Nanobody substitutions against an HTH asnC-type domain-containing protein

This site on an HTH asnC-type domain-containing protein asks a binder to satisfy two kinds of surface at once. A strand offers backbone groups that need hydrogen-bond partners in the proper geometry, while the helical surface beside it mixes nonpolar side chains with charged ones. The binder here is a nanobody (VHH). All structures and outcomes are computed, so each verdict reflects a prediction and not a measurement.

Target sequence: MAAELDKIDLQILKILQENGRITNLQLSNEIGLSPAPTLERVRKLENAEYIKSYHALVDEEKLGLGIKTFIQISLDFHKNNTIQIFLDEIQKIKEVTECHHVTGQCDFLLKCYVRDIKSYEQLIMEKISRISVVKTFQTMMIMSTSKKEPIVPLEY

Starting nanobody: QVQLVESGGALVQPGGSLRLSCAASGFIEGVLAMRWYRQAPGKEREWVAGIKVEDNSKKYEDSVKGRFTISRDDARNTVYLQMNSLKPEDTAVYYCAKFAETGFGRVETYWGQGTQVTVSS

Folding the sequences together gives this model.
Amino acid sequence: MAAELDKIDLQILKILQENGRITNLQLSNEIGLSPAPTLERVRKLENAEYIKSYHALVDEEKLGLGIKTFIQISLDFHKNNTIQIFLDEIQKIKEVTECHHVTGQCDFLLKCYVRDIKSYEQLIMEKISRISVVKTFQTMMIMSTSKKEPIVPLEY
Amino acid sequence: QVQLVESGGALVQPGGSLRLSCAASGFIEGVLAMRWYRQAPGKEREWVAGIKVEDNSKKYEDSVKGRFTISRDDARNTVYLQMNSLKPEDTAVYYCAKFAETGFGRVETYWGQGTQVTVSS
């Protein structure tokens, strides 16, 4: 079993998910420790990869990425390596930011960002549809996003 | 139910020419592109050439540019691939494909069975 996280470790993870730029001093005050043991716990969480990386959340609409889509993909399983062929091709496509192997009526779910309808048409015609192992796909345009939280709920 | 059937594959010497044909047995509604792919022995199927139906624009994979020409004859419901200056690396099974929208944002590719092209030195 991996090293057990205690309540303070889980509290640190919760706080860092909400404010990745919090200072060690501020974090230590929040968790009720002095700065040195606080820093040691944060480094432990980073070294053990409970914290994988730190990122900024950007406003893609203000940056001119006006079209967001999900794309449901169904593959043509005539070969043993069909999934790997598909995954290798998806890695080349910068507009695709997420690729999930899913259960249900399709095989993969993609999330894509493009600037406009013309860029979307180019993504489909020149990239996605050219992948030979793709049998069918269906696009769902995202009309709005009412909840988007980059925070994993933790119990402590 | 609608079938695409390729023909014209043959054994040919390097430097030779072949013309592949792809006939459809019926009408496919919503076709957006007509394409040729090829699959060499031990390799994955790769896109070779395509026609976009909207504006009849044509695109080619880099290794075939200037040697291959895709065309279509809508009256005969047929797609062609003229292959000139053939090289041994062009040896493959060639597949015809039609990419179509079937409604509500759903798209599908219709495939032919393939025709063998062999360029032998």

Residues are numbered sequentially along each chain, not by an antibody scheme. Each candidate is made from the parent, meaning the best design so far, and is compared with it.

The first candidate carries T109->W in CDR3, where the threonine makes a backbone-to-backbone hydrogen bond with target K135. It is a far poorer predicted binder, and the threonine stays. The nanobody can no longer be placed reliably on the target. A small, beta-branched residue suits an extended backbone, and the bulky indole may disturb that pairing.

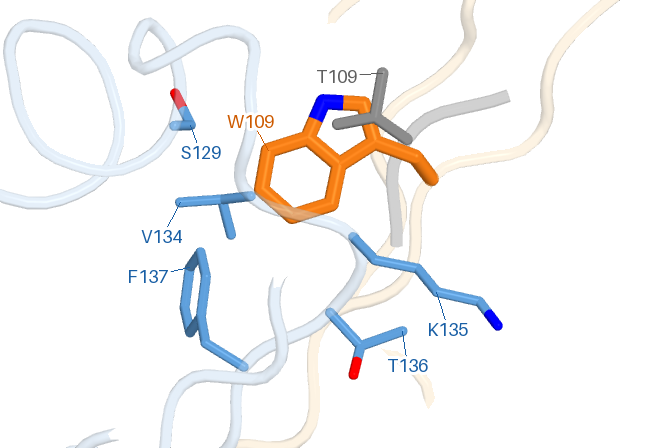
T109->W with target S129, V134, K135, T136 and F137, showing the old side chain in gray, the new one in orange and the target's residues in blue. Here and below, any dashes link polar atoms that lie close in one sampled model; the discussion ignores those that don't recur across predictions.

In CDR2, K52->Y replaces a lysine that forms a salt bridge with target E121. Predicted binding is about the same, and the parent is kept. The tyrosine rests against target M125, while binder R106 loses its contact with target Q138. Either the salt bridge contributes little or the new packing makes up for it.

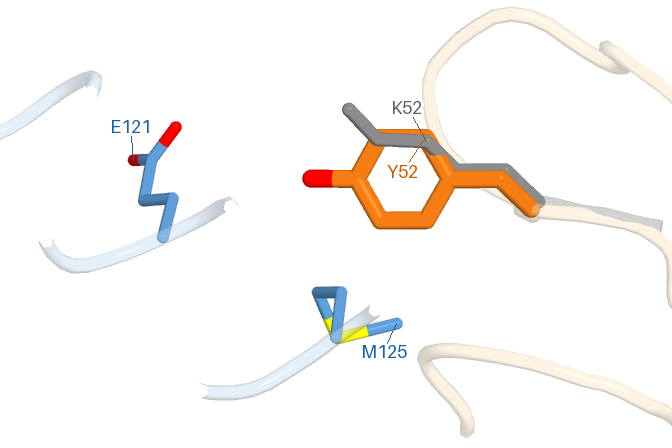
K52->Y with target E121 and M125.

R35->L changes a CDR1 arginine that hydrogen-bonds to the backbone of target M125 and S129, and also bonds to and lies against the serine itself. The substitution is predicted to destabilize the complex severely and is dropped. No dependable binding arrangement emerges. Leucine's side chain cannot donate hydrogen bonds, so the loss of those polar links is a likely cause.

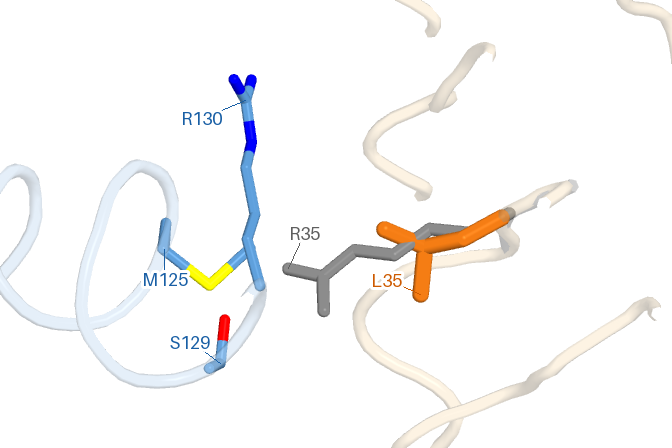
R35->L laid onto the parent's pose, with target M125, S129 and R130.

Also in CDR1, L32->Y alters a leucine that sits against target M125. Predicted binding is much weaker, so the leucine remains. The modelled complex is too uncertain to assign contacts to the tyrosine. Leucine is a good nonpolar match for methionine, and a longer ring with a polar tip may not fit the same space.

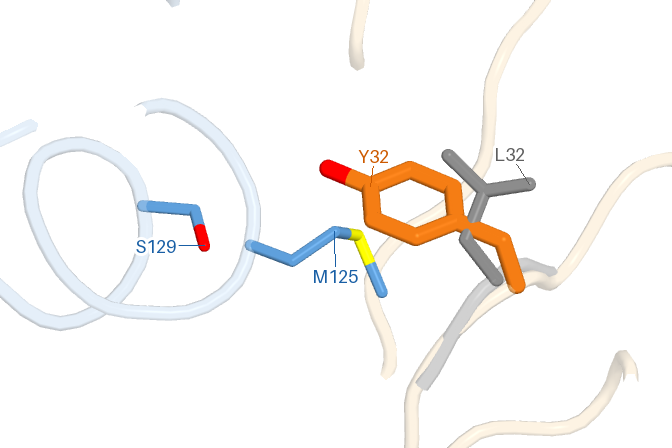
L32->Y laid onto the parent's pose, with target M125 and S129.

R35->K puts another positive residue in place of the arginine that bonds to target M125 and S129. This candidate is a much poorer predicted binder and is set aside. Its placement on the target is unresolved. Since lysine and leucine both fall short, neither charge nor nonpolar packing seems sufficient, and the site probably needs the reach and multiple donors of arginine's guanidinium group.

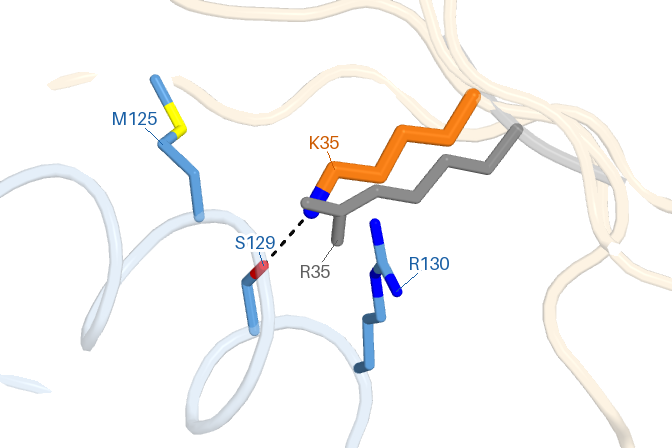
R35->K with target M125, S129 and R130.

T109->L puts an aliphatic side chain on the residue whose backbone pairs with target K135. Predicted binding is weaker, and the parent stands. Again there is no trustworthy pose to inspect. Leucine costs less than tryptophan, but both are larger than threonine and lack its hydroxyl and beta branch, and any of these differences could matter.

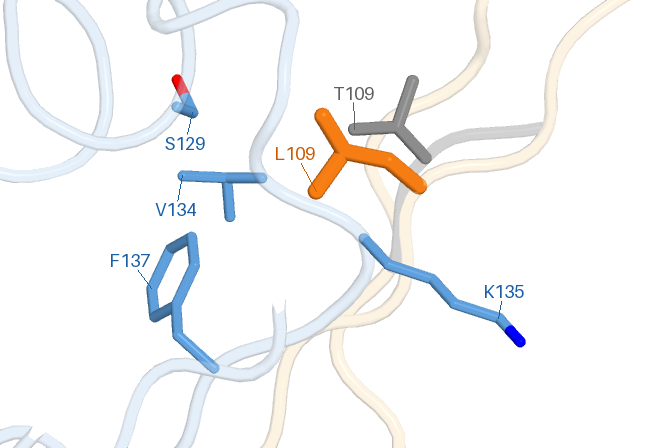
T109->L with target S129, V134, K135 and F137.

R106->Y exchanges a CDR3 arginine that lies across target T136 and Q138. The predicted stability of the complex hardly moves, and the substitution is not adopted. Tyrosine covers the same strand residues, which suggests that this contact does not depend on a positive charge.

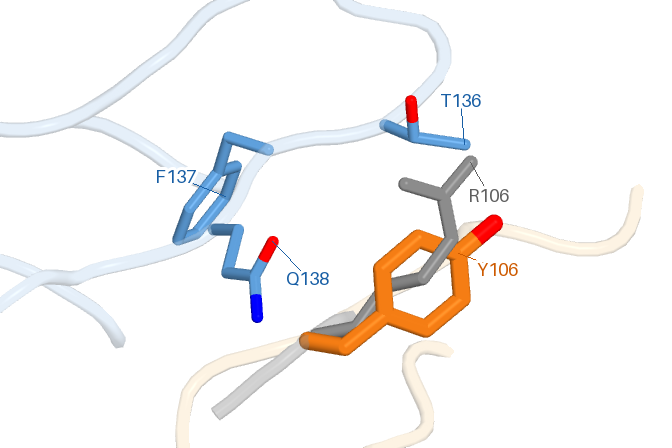
R106->Y with target T136, F137 and Q138.

R106->S shortens that same side chain over target T136 and Q138. The result is an equally good predicted binder, leaving the parent in place. Serine still touches target Q138 but no longer reaches T136, so the latter contact appears dispensable.

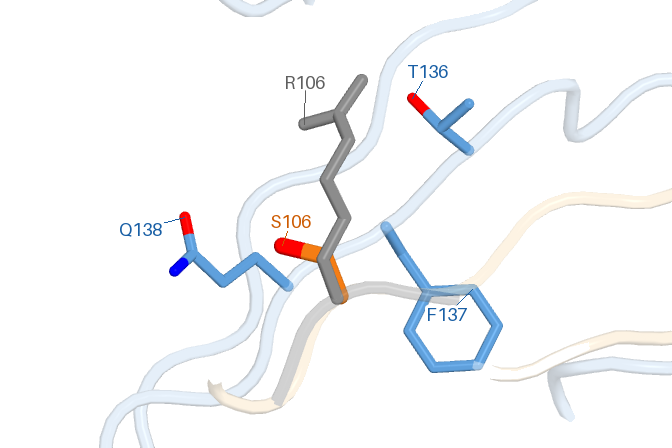
R106->S with target T136, F137 and Q138.

G105->F adds a side chain to a CDR3 glycine whose backbone hydrogen-bonds to that of target T139. The substitution is predicted to stabilize the complex, and this candidate becomes the parent. F105 keeps the pairing, adds a hydrogen bond from its backbone to target Q138, and settles against target Y120, T139 and M141. The gain probably comes from covering aromatic and nonpolar surface that glycine cannot reach.

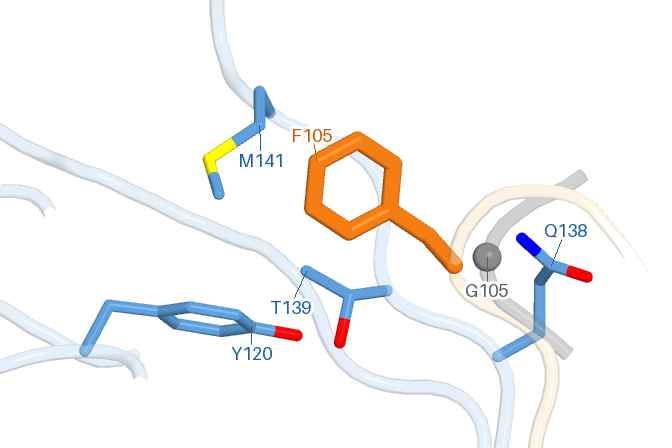
G105->F with target Y120, Q138, T139 and M141.

With F105 in place, F104->P changes the neighbouring binder residue, which contacts target Q138 through a backbone hydrogen bond. Predicted binding is essentially unchanged, and the phenylalanine is retained. Proline makes the same bond, consistent with the aromatic ring at position 104 doing little at the interface.

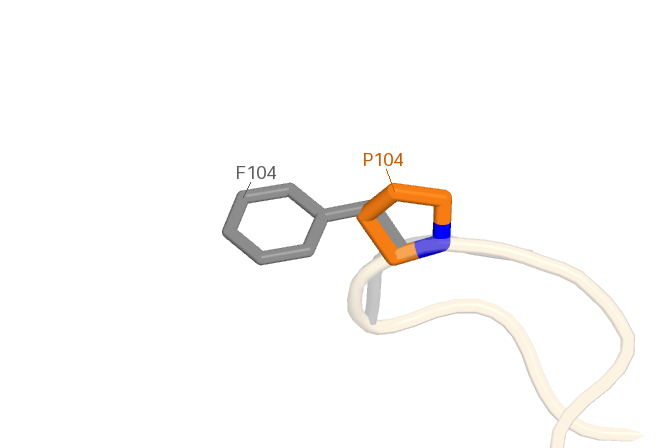
F104->P, with no target residue close enough to be drawn.

E108->R reverses the charge of a CDR3 residue that leans on target T136. The candidate is neither a better nor a poorer predicted binder and is not carried forward. Arginine leans on the same threonine. That partner is uncharged, which may explain why either sign is tolerated.

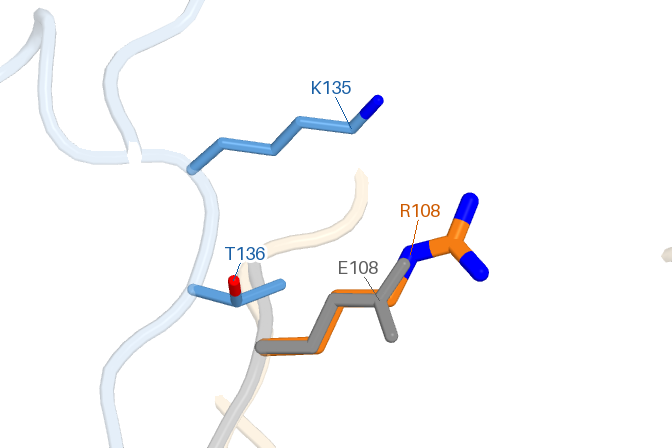
E108->R with target K135 and T136.

T102->I makes a CDR3 residue more hydrophobic at a position with no consistent target contact. Predicted binding stays level, and so the parent is unchanged. Isoleucine finds no lasting contact either, and presumably has no target surface to bury.

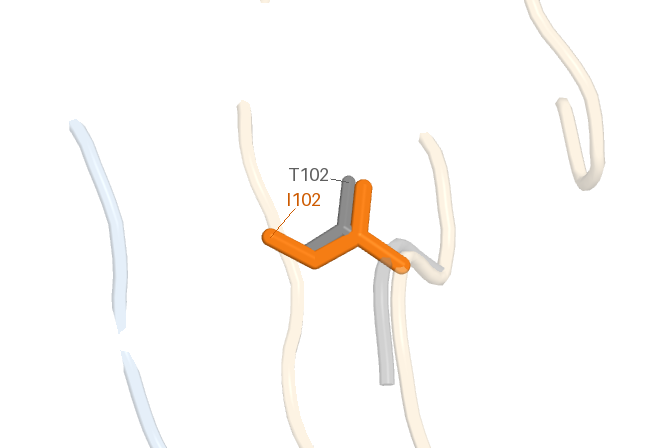
T102->I, with no target residue near enough to be shown.

R106->T replaces the arginine that, in the present parent, rests on target Q138. The complex is predicted to be about as stable as before, and arginine is kept. Threonine both touches and hydrogen-bonds to target Q138, while the backbones of binder F104 and F105 lose their bonds to it. The glutamine seems to trade partners with no net benefit.

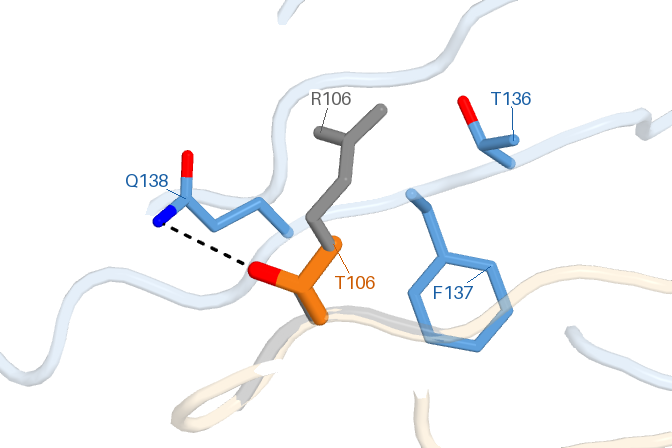
R106->T with target T136, F137 and Q138.

F105->P changes the residue that covers target Y120, T139 and M141 and bonds through its backbone to target Q138 and T139. This is a poorer predicted binder, so F105 stays. Proline touches only target Q138. Elsewhere, binder F104 loses its bond to that glutamine, binder K59 loses its packing against target E126, and binder R35 comes near the like charge of target R130. Proline has neither an aromatic ring nor a backbone NH, so lost packing and lost strand pairing probably both contribute.

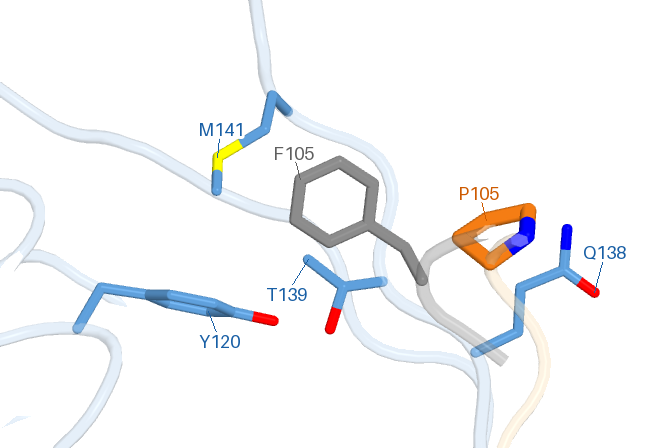
F105->P with target Y120, Q138, T139 and M141.

V107->Y enlarges a CDR3 valine that pairs backbone to backbone with target F137 and also lies against it. Predicted binding is far stronger, and the candidate takes over as parent. Y107 preserves both interactions, extends to target I124 and hydrogen-bonds to target Y120. Binder Y37, in the framework, also gains packing against target R130. The tyrosine likely spans the space between strand and helix better than valine, burying its ring while finding a polar partner for its hydroxyl.

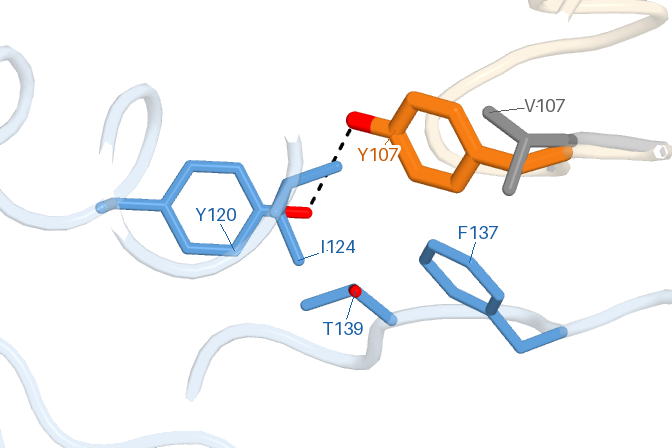
V107->Y with target Y120, I124, F137 and T139.

R106->I places a branched nonpolar residue where the arginine now only grazes target T136, F137 and Q138. There is no appreciable change in predicted binding, and the parent is retained. Isoleucine sits against target Q138, which loses its hydrogen bonds to the backbones of binder F104 and F105. With tyrosine, serine, threonine and isoleucine all neutral, the side chain at 106 appears to matter little.

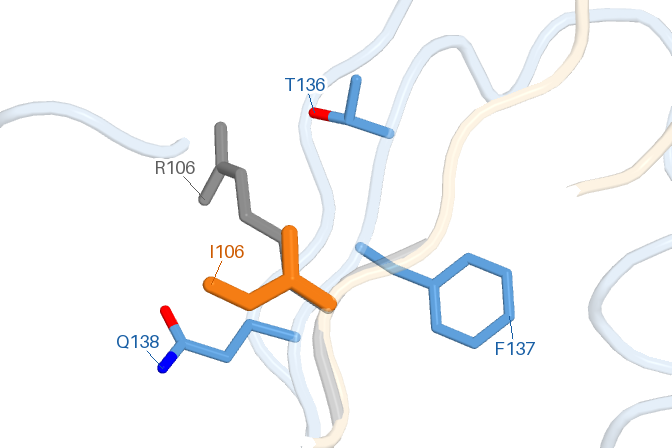
R106->I with target T136, F137 and Q138.

The best design overall carries G105->F and V107->Y. It is a far better predicted binder than the starting nanobody, and its interface is modelled with confidence.

Final nanobody: QVQLVESGGALVQPGGSLRLSCAASGFIEGVLAMRWYRQAPGKEREWVAGIKVEDNSKKYEDSVKGRFTISRDDARNTVYLQMNSLKPEDTAVYYCAKFAETGFFRYETYWGQGTQVTVSS

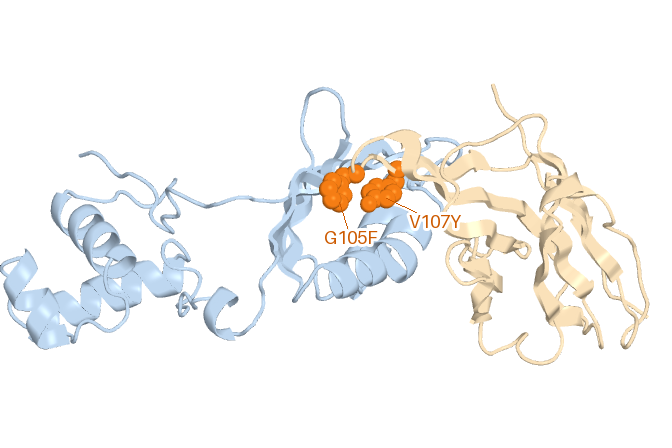
The whole final complex, with the target in pale blue, the binder in pale orange and the side chains that differ from the start as orange spheres.

Against this target, the predictions favor a CDR3 that runs along the target strand, with the backbones of binder residues 105, 107 and 109 paired to target T139, F137 and K135 respectively. Side chains alternate direction along a strand, which plausibly explains why these positions respond to substitution while 106 and 108 do not. Phenylalanine is favored at 105, against target Y120 and M141, and tyrosine at 107, against target I124 and F137 with a hydrogen bond to Y120. At 109, the small threonine is preferred.

On the helical surface, the predictions favor binder R35 for its hydrogen bonds to target M125 and S129, and the aliphatic binder L32 against that methionine. Binder F99 and several framework residues also touch the target, but their importance is untested. The substitutions tried at binder positions 52, 102, 104, 106 and 108 make little predicted difference. The changes to avoid are proline at 105, bulky residues at 109, tyrosine at 32, and replacement of R35, even by lysine.